# Design review: a minibinder against Prauserella SsgA

The target is the Streptomyces sporulation and cell division protein SsgA, from Prauserella.

Target sequence: MSVITVEYVAQARRHQQGCEVEDLGSRRVRLSYDPDDPYAVALEVFHTDAWARWVFARSLLVHVPSRGKGLGAVHVCPAPGMPRQRVSIILRTAPGVGFELVLRRAEVDAAVDRFDHVVAIGSESEYIDWETELAALGGGEA

Starting binder sequence: MRARLNLDVSGRGKRPGLPPVDFRDAKEYKSDVHARAMVDKLFEKLSKEYDDVVIKFFIEMVPSQ

The two are predicted to dock like this:
């Protein structure tokens, strides 16, 4: 199994409903891709002495729309103020609380290009044994 | 962390003699991303043979063993 990992230093901000956005300074960030879970990417953020891990759809990074896009705890959008140069990844950590990581768009795109070379975007389905996976469904009572 | 996909699936056969599909199941996957891909693939496969396909689902994040 060949997991590809890229590490960055990203500016971090905390969002709390009803509060000014808080600048948290720089954080070490890893973005990784495991071909055995071909639709997903993992983002890790170093805090104190441990990495916090978030798994989300690779497609969120491929076409970052102007209004942003997200599912569940992860939202990805062009960074305000520098939308062509920066990408914001916002991680919902609690109700009304978000943790924003600001990354360089070129670096995110380069990582996605590396992942694309291992499993092409749009070909992820070819890396899953659907016959086996689907056969395991429907054995329960109806 | 793993993702448990919970399903309630129904559909009406397109051809005479093909009985309706109606089942419930729960399965675990590596991630919620994979679980959602399973829903999409299941819908695609069923839509070839069934009309009025409905997949009701929810995903729970559960601890790894």
């Amino acid at each position: 199994m060949s997991v590809i990992t890229v590490e960055y230093v990203a500016q971090a901000r905390r969002h709390q409903q009803g509060c000014e956005v808080e600048d948290l300074g720089s954080r070490r960030v890893r973005l990784s891709y495991d071909p055995d879970d071909p639709y997903a990417v993992a983002l890790e953020v170093f805090h104190t002495d441990a990495w916090a891990r978030w798994v989300f759809a690779r497609s969120l990074l491929v076409h970052v729309p102007s209004r942003g896009k997200g599912l569940g705890a992860v939202h990805v959008c062009p960074a305000p103020g520098m939308p062509r140069q920066r990408v914001s990844i916002i991680l919902r950590t609690a109700p009304g609380v978000g943790f924003e990581l600001v990354l360089r768009r070129a670096e995110v795109d380069a990582a996605v290009d590396r992942f694309d070379h291992v499993v092409a975007i749009g070909s992820e389905s070819e890396y899953i044994d659907w016959e086996t996976e689907l056969a395991a469904l429907g054995g329960g009572e109806a | 962390m793993r993702a448990r996909l919970n399903l309630d699936v129904s559909g009406r056969g397109k051809r005479p003699g093909l009985p309706p599909v109606d089942f419930r199941d729960a399965k675990e996957y590596k991630s919620d991303v994979h679980a959602r891909a399973m829903v999409d693939k299941l819908f695609e496969k069923l839509s070839k043979e069934y009309d009025d396909v409905v997949i009701k689902f929810f995903i729970e994040m559960v601890p790894s063993q």

The structures and the binding outcomes drawn from them are all computed, not measured.

## Round 1: K30A/A37Y

Predicted binding after K30A/A37Y is about unchanged, so the starting design remains the current lead. Binder loop residue 30 still touches target Asp37, and helix residue 37 still meets target Tyr39. Binder Met38 and Lys41 gain contact with target Leu134, perhaps offsetting the lost hydrogen bond from binder Lys27 to the target's Ala136 backbone.

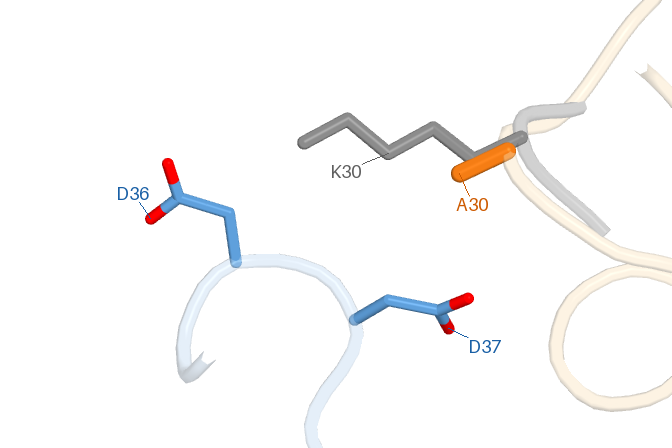
K30A, with the old side chain in gray, the new one in orange, and target Asp36 and Asp37 in blue. Throughout, dashed lines are the polar contacts of just the one model drawn; the discussion ignores those that don't recur across predictions.

## Round 2: K41E

In silico, the K41E variant's affinity falls far below the current lead's. Lys41, on the binder helix, lies against target Trp130, whereas the glutamate variant cannot be placed reliably. Charge repulsion is a likely cause, since this target stretch includes Glu131 and Glu133.

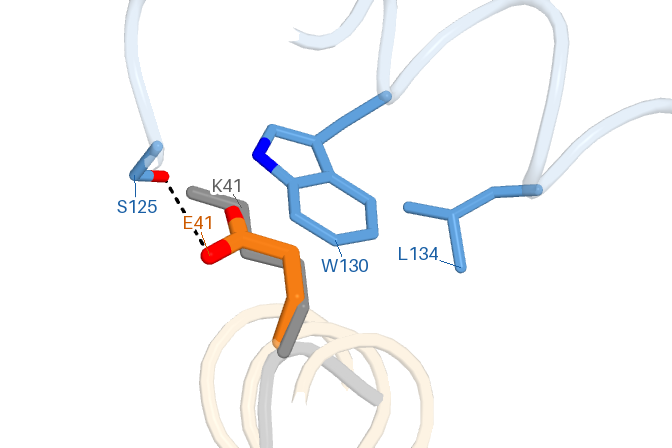
K41E with target Ser125, Trp130 and Leu134.

## Round 3: K30F/L42A

Following K30F/L42A, the binder is expected to bind much less tightly. In the lead, Lys30 touches target Asp37 and helix residue Leu42 covers target Leu134 and Leu137; the variant has no dependable binding mode. Losing either the charge or the hydrophobic cover could be responsible.

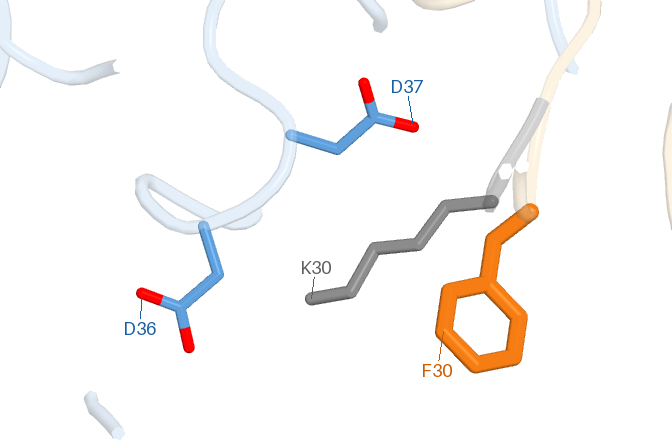
K30F laid onto the earlier design's pose, with target Asp36 and Asp37.

## Round 4: K30Q/A37L

Modelled binding after K30Q/A37L is essentially unchanged, and neither mutation is kept. Binder Gln30 retains contact with target Asp37, while Leu37 reaches target Trp130 as well as Tyr39. Binder Met38 and Lys41 also pick up target Leu134, but the extra packing brings no net benefit in this pair.

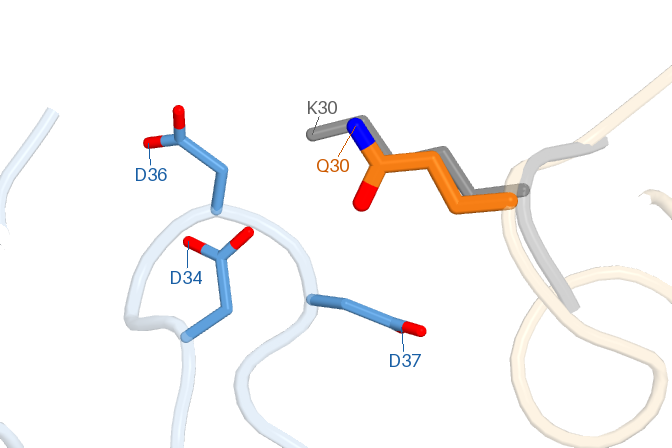
K30Q with target Asp34, Asp36 and Asp37.

## Round 5: F23Y/L42F

The F23Y/L42F variant's computed affinity declines relative to the current lead. Residue 23, on the binder's second strand, moves from target Gly138 to Ala136 and Leu137. Binder Phe42 keeps target Leu134 but trades Leu137 for Trp130 and Glu133. Binder Asp25 also loses its hydrogen bond to the target's Gly138 backbone, suggesting that added bulk disturbs the fit.

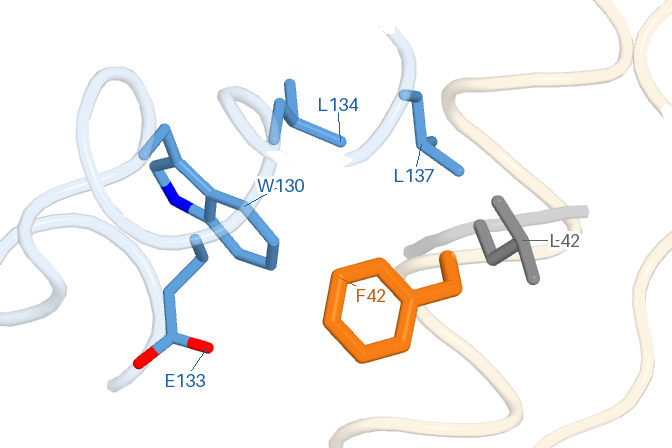
L42F with target Trp130, Glu133, Leu134 and Leu137.

## Round 6: R36Y/L42Y

With R36Y/L42Y, the binder is predicted to hold the target far more weakly. On the lead's helix, Arg36 touches target Leu71 and Leu42 meets target Leu134 and Leu137. The variant's placement is uncertain. A large ring with a hydroxyl may suit that leucine pair poorly, though neither mutation is tested alone.

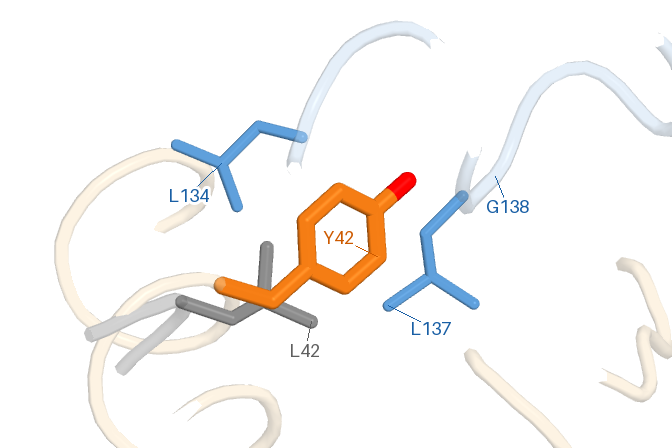
L42Y with target Leu134, Leu137 and Gly138.

## Round 7: D25N/S31Y

Predicted binding after D25N/S31Y is sharply reduced, and no convincing complex emerges. Both original binder residues make hydrogen bonds: strand residue Asp25 to the target's Gly138 backbone, and loop residue Ser31 to target Asp37. Asparagine may be a weaker acceptor, or tyrosine may be too large for the serine's site.

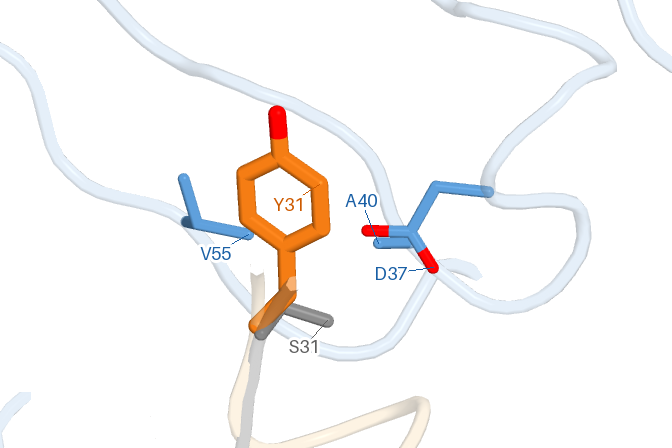
S31Y laid onto the earlier design's pose, with target Asp37, Ala40 and Val55.

## Round 8: R36K/D52N

In silico, R36K/D52N improves affinity, and this variant becomes the current lead. Binder Lys36 gives up the arginine's contact with target Leu71, and loop residue 52 has no stable target partner before or after. Binder Leu42 also loses target Leu137, so the contacts do not explain the gain. Removing a negative charge may help against this acidic target, but the two mutations cannot be separated.

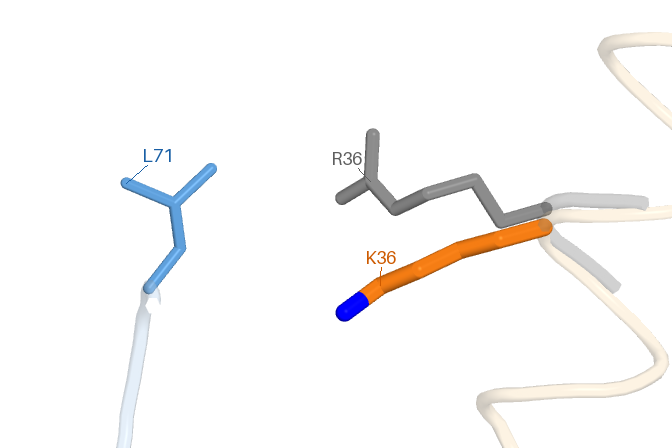
R36K with target Leu71.

## Round 9: L42V

Following L42V, the binder is expected to bind about as tightly as the current lead, which stays. Binder Leu42 rests on target Leu134, while the shorter valine only grazes Leu134 and Leu137. Binder Leu7 loses target Leu137 too. A smaller branched hydrophobe appears tolerable despite the lighter packing.

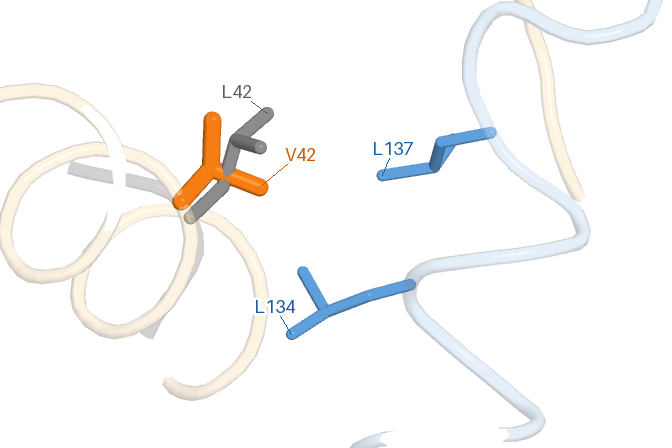
L42V with target Leu134 and Leu137.

## Round 10: A37L

Modelled binding after A37L is improved, and the mutation joins the current lead. Binder Ala37 touches only target Tyr39; leucine also reaches Trp130, and binder Lys41 gains target Leu134. The longer hydrophobic side chain plausibly fills space between the two aromatics. Its lack of benefit in round 4 may reflect K30Q or the earlier background.

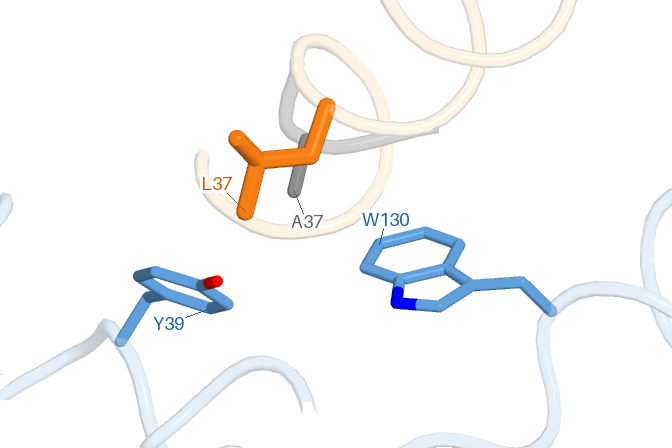
A37L with target Tyr39 and Trp130.

## Round 11: Y29W

The Y29W variant's computed affinity drops below the current lead's. On the binder's second strand, Tyr29 only brushes target Glu133 and Leu137. Tryptophan presses against both, and binder Phe23 gains target Ala142. These added contacts do not account for the decline, though the larger ring may be awkward to accommodate.

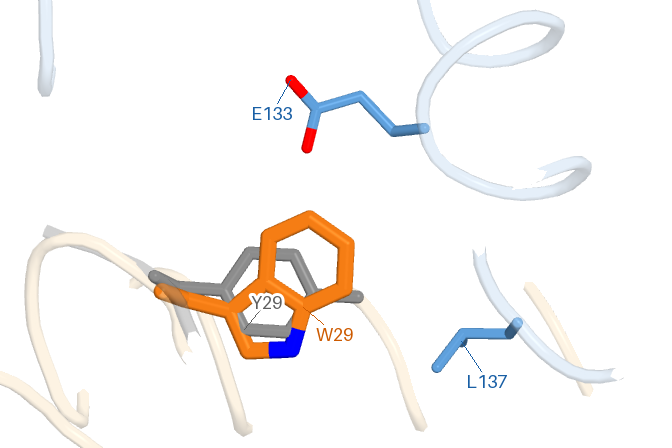
Y29W with target Glu133 and Leu137.

## Round 12: D51N

With D51N, the binder is predicted to bind about as well as the current lead, and the mutation is not adopted. Neither aspartate nor asparagine at this binder loop position makes lasting contact with the target, consistent with the neutral result.

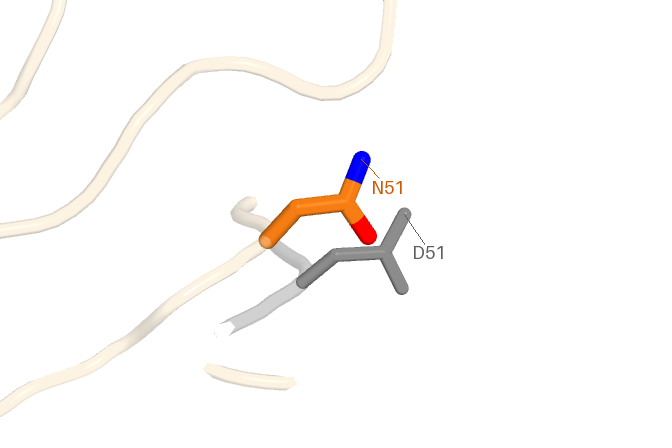
D51N, with no target residue close enough to be drawn.

## Round 13: F43R/D51N

Predicted binding after F43R/D51N is improved, and both mutations enter the current lead. Neither binder helix residue 43 nor loop residue 51 engages the target steadily, before or after. Since D51N alone is neutral, the gain points to F43R, at least alongside Asn51. Contacts offer no explanation, but longer-range attraction to the acidic target is possible.

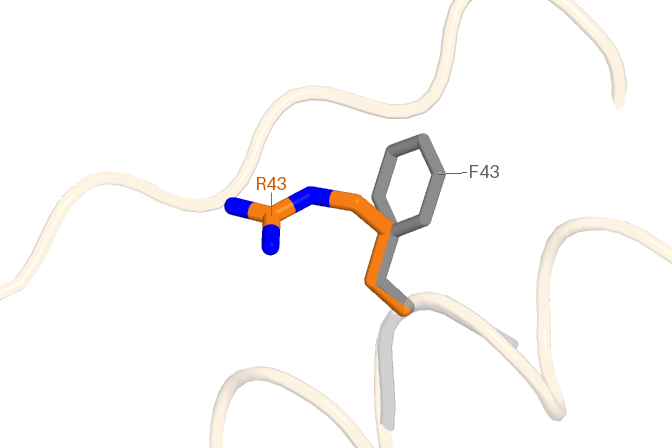
F43R, with no target residue near enough to show.

## Round 14: F23L/Y29F

In silico, affinity declines steeply with F23L/Y29F. Binder Phe23 sits against target Leu137 and Gly138, which leucine merely skims. Binder residue 29 keeps a faint contact with target Glu133 but loses Leu137. The binder also loses Asp25's hydrogen bond to target Gly138, Lys41's contact with target Leu134 and Leu42's with target Leu137. Together, the strand mutations seem to loosen the neighboring interface.

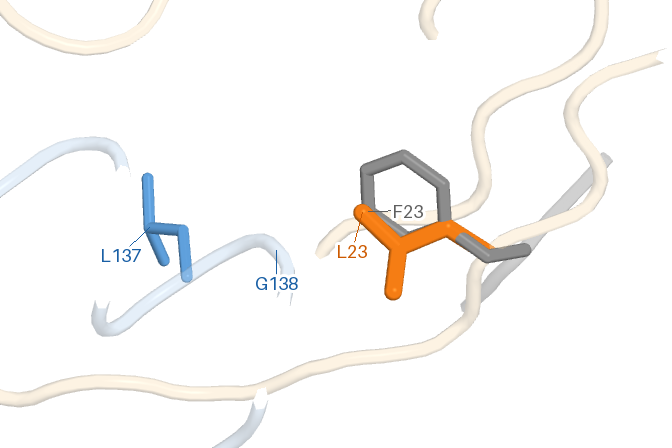
F23L with target Leu137 and Gly138.

## Round 15: H34N/K45E

Following H34N/K45E, binding is expected to be far weaker, and the variant has no reliable bound position. On the lead's helix, His34 touches target Ile128 and hydrogen-bonds to Glu133, while Lys45 lies on target Leu134. Asparagine may fail to reach the histidine's partners, and glutamate may be repelled by the acidic surroundings.

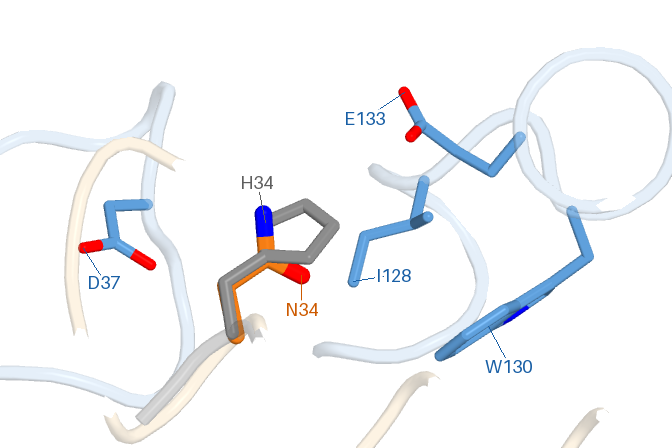
H34N with target Asp37, Ile128, Trp130 and Glu133.

## Round 16: K30F/K45Y

Modelled binding after K30F/K45Y is greatly reduced. In the lead, Lys30 forms a salt bridge with target Asp34 and touches Asp36 and Asp37. Phenylalanine instead settles on target Tyr39, Ala40, Val55, Phe56 and Ala57, and the binder shifts, losing Ser31's hydrogen bond to target Asp37. Binder Tyr45 retains target Leu134. The ring at 30 may draw the loop away from its acidic partners, although K45Y could contribute.

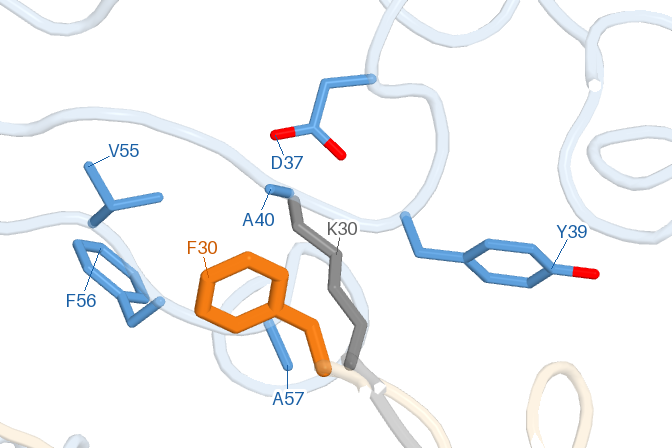
K30F with the old binder laid onto the new pose, showing target Asp37, Tyr39, Ala40, Val55, Phe56 and Ala57.

## Round 17: F23E/L42M

The F23E/L42M variant's computed affinity is far below the current lead's, with no trustworthy arrangement of the complex. Binder Phe23 and Leu42 both cover target Leu137 in the lead. A carboxylate probably suits this nonpolar patch badly, but the flexible methionine may share the blame.

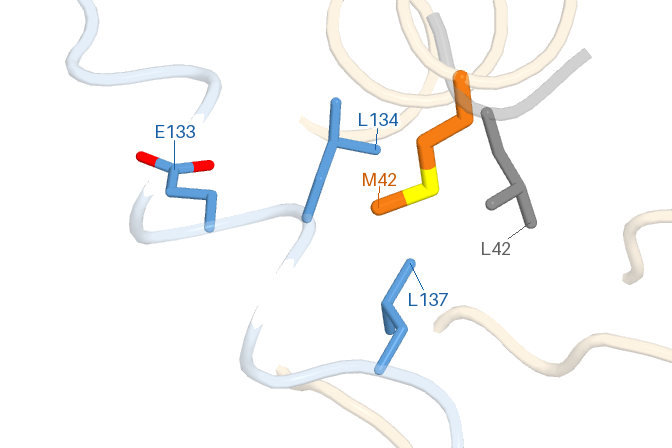
L42M laid onto the earlier design's pose, with target Glu133, Leu134 and Leu137.

## Round 18: K41Y/K45Q

With K41Y/K45Q, the binder is predicted to bind much less tightly. Binder Tyr41 keeps target Trp130 and Leu134 and adds a hydrogen bond to Glu131, while binder Gln45 keeps target Leu134. With those contacts preserved, the loss of two positive charges is a plausible cause.

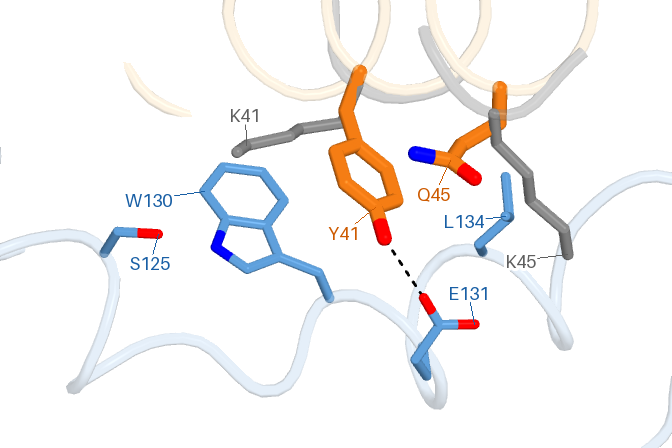
K41Y/K45Q with target Ser125, Trp130, Glu131 and Leu134.

## What the target wants from a binder

The best design comes from round 13. It carries R36K/A37L/F43R/D51N/D52N and is predicted to bind far better than the start, with a confidently modelled interface.

Final binder sequence: MRARLNLDVSGRGKRPGLPPVDFRDAKEYKSDVHAKLMVDKLREKLSKEYNNVVIKFFIEMVPSQ

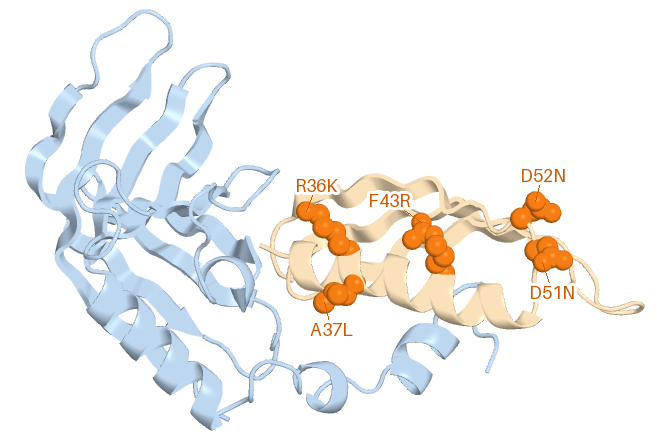
The final complex, with the target pale blue, the binder pale orange and side chains that differ from the start as orange spheres.

The predictions favor hydrophobic cover for the target's Trp130, Leu134 and Leu137, supplied by binder Leu7, Phe23, Met38 and Leu42, with valine tolerated at 42. Binder Val33 and Leu37 cover target Tyr39, and leucine is preferred over alanine at 37.

Around this core, they favor keeping the polar pairings: binder Lys30 with target Asp34, Ser31 with target Asp37, His34 with target Glu133, and Asp25 with the target's Gly138 backbone. Binder Lys41 and Lys45 are best retained near the acidic target helix. Extra positive charge away from the interface, as with binder Arg43, may help.

The predictions argue directly against glutamate at binder position 41 and tryptophan at 29. Paired mutations suggest, less certainly, avoiding aromatics at 30, 31 or 42 and replacements for Phe23 or Lys45. More contact alone does not ensure better predicted binding.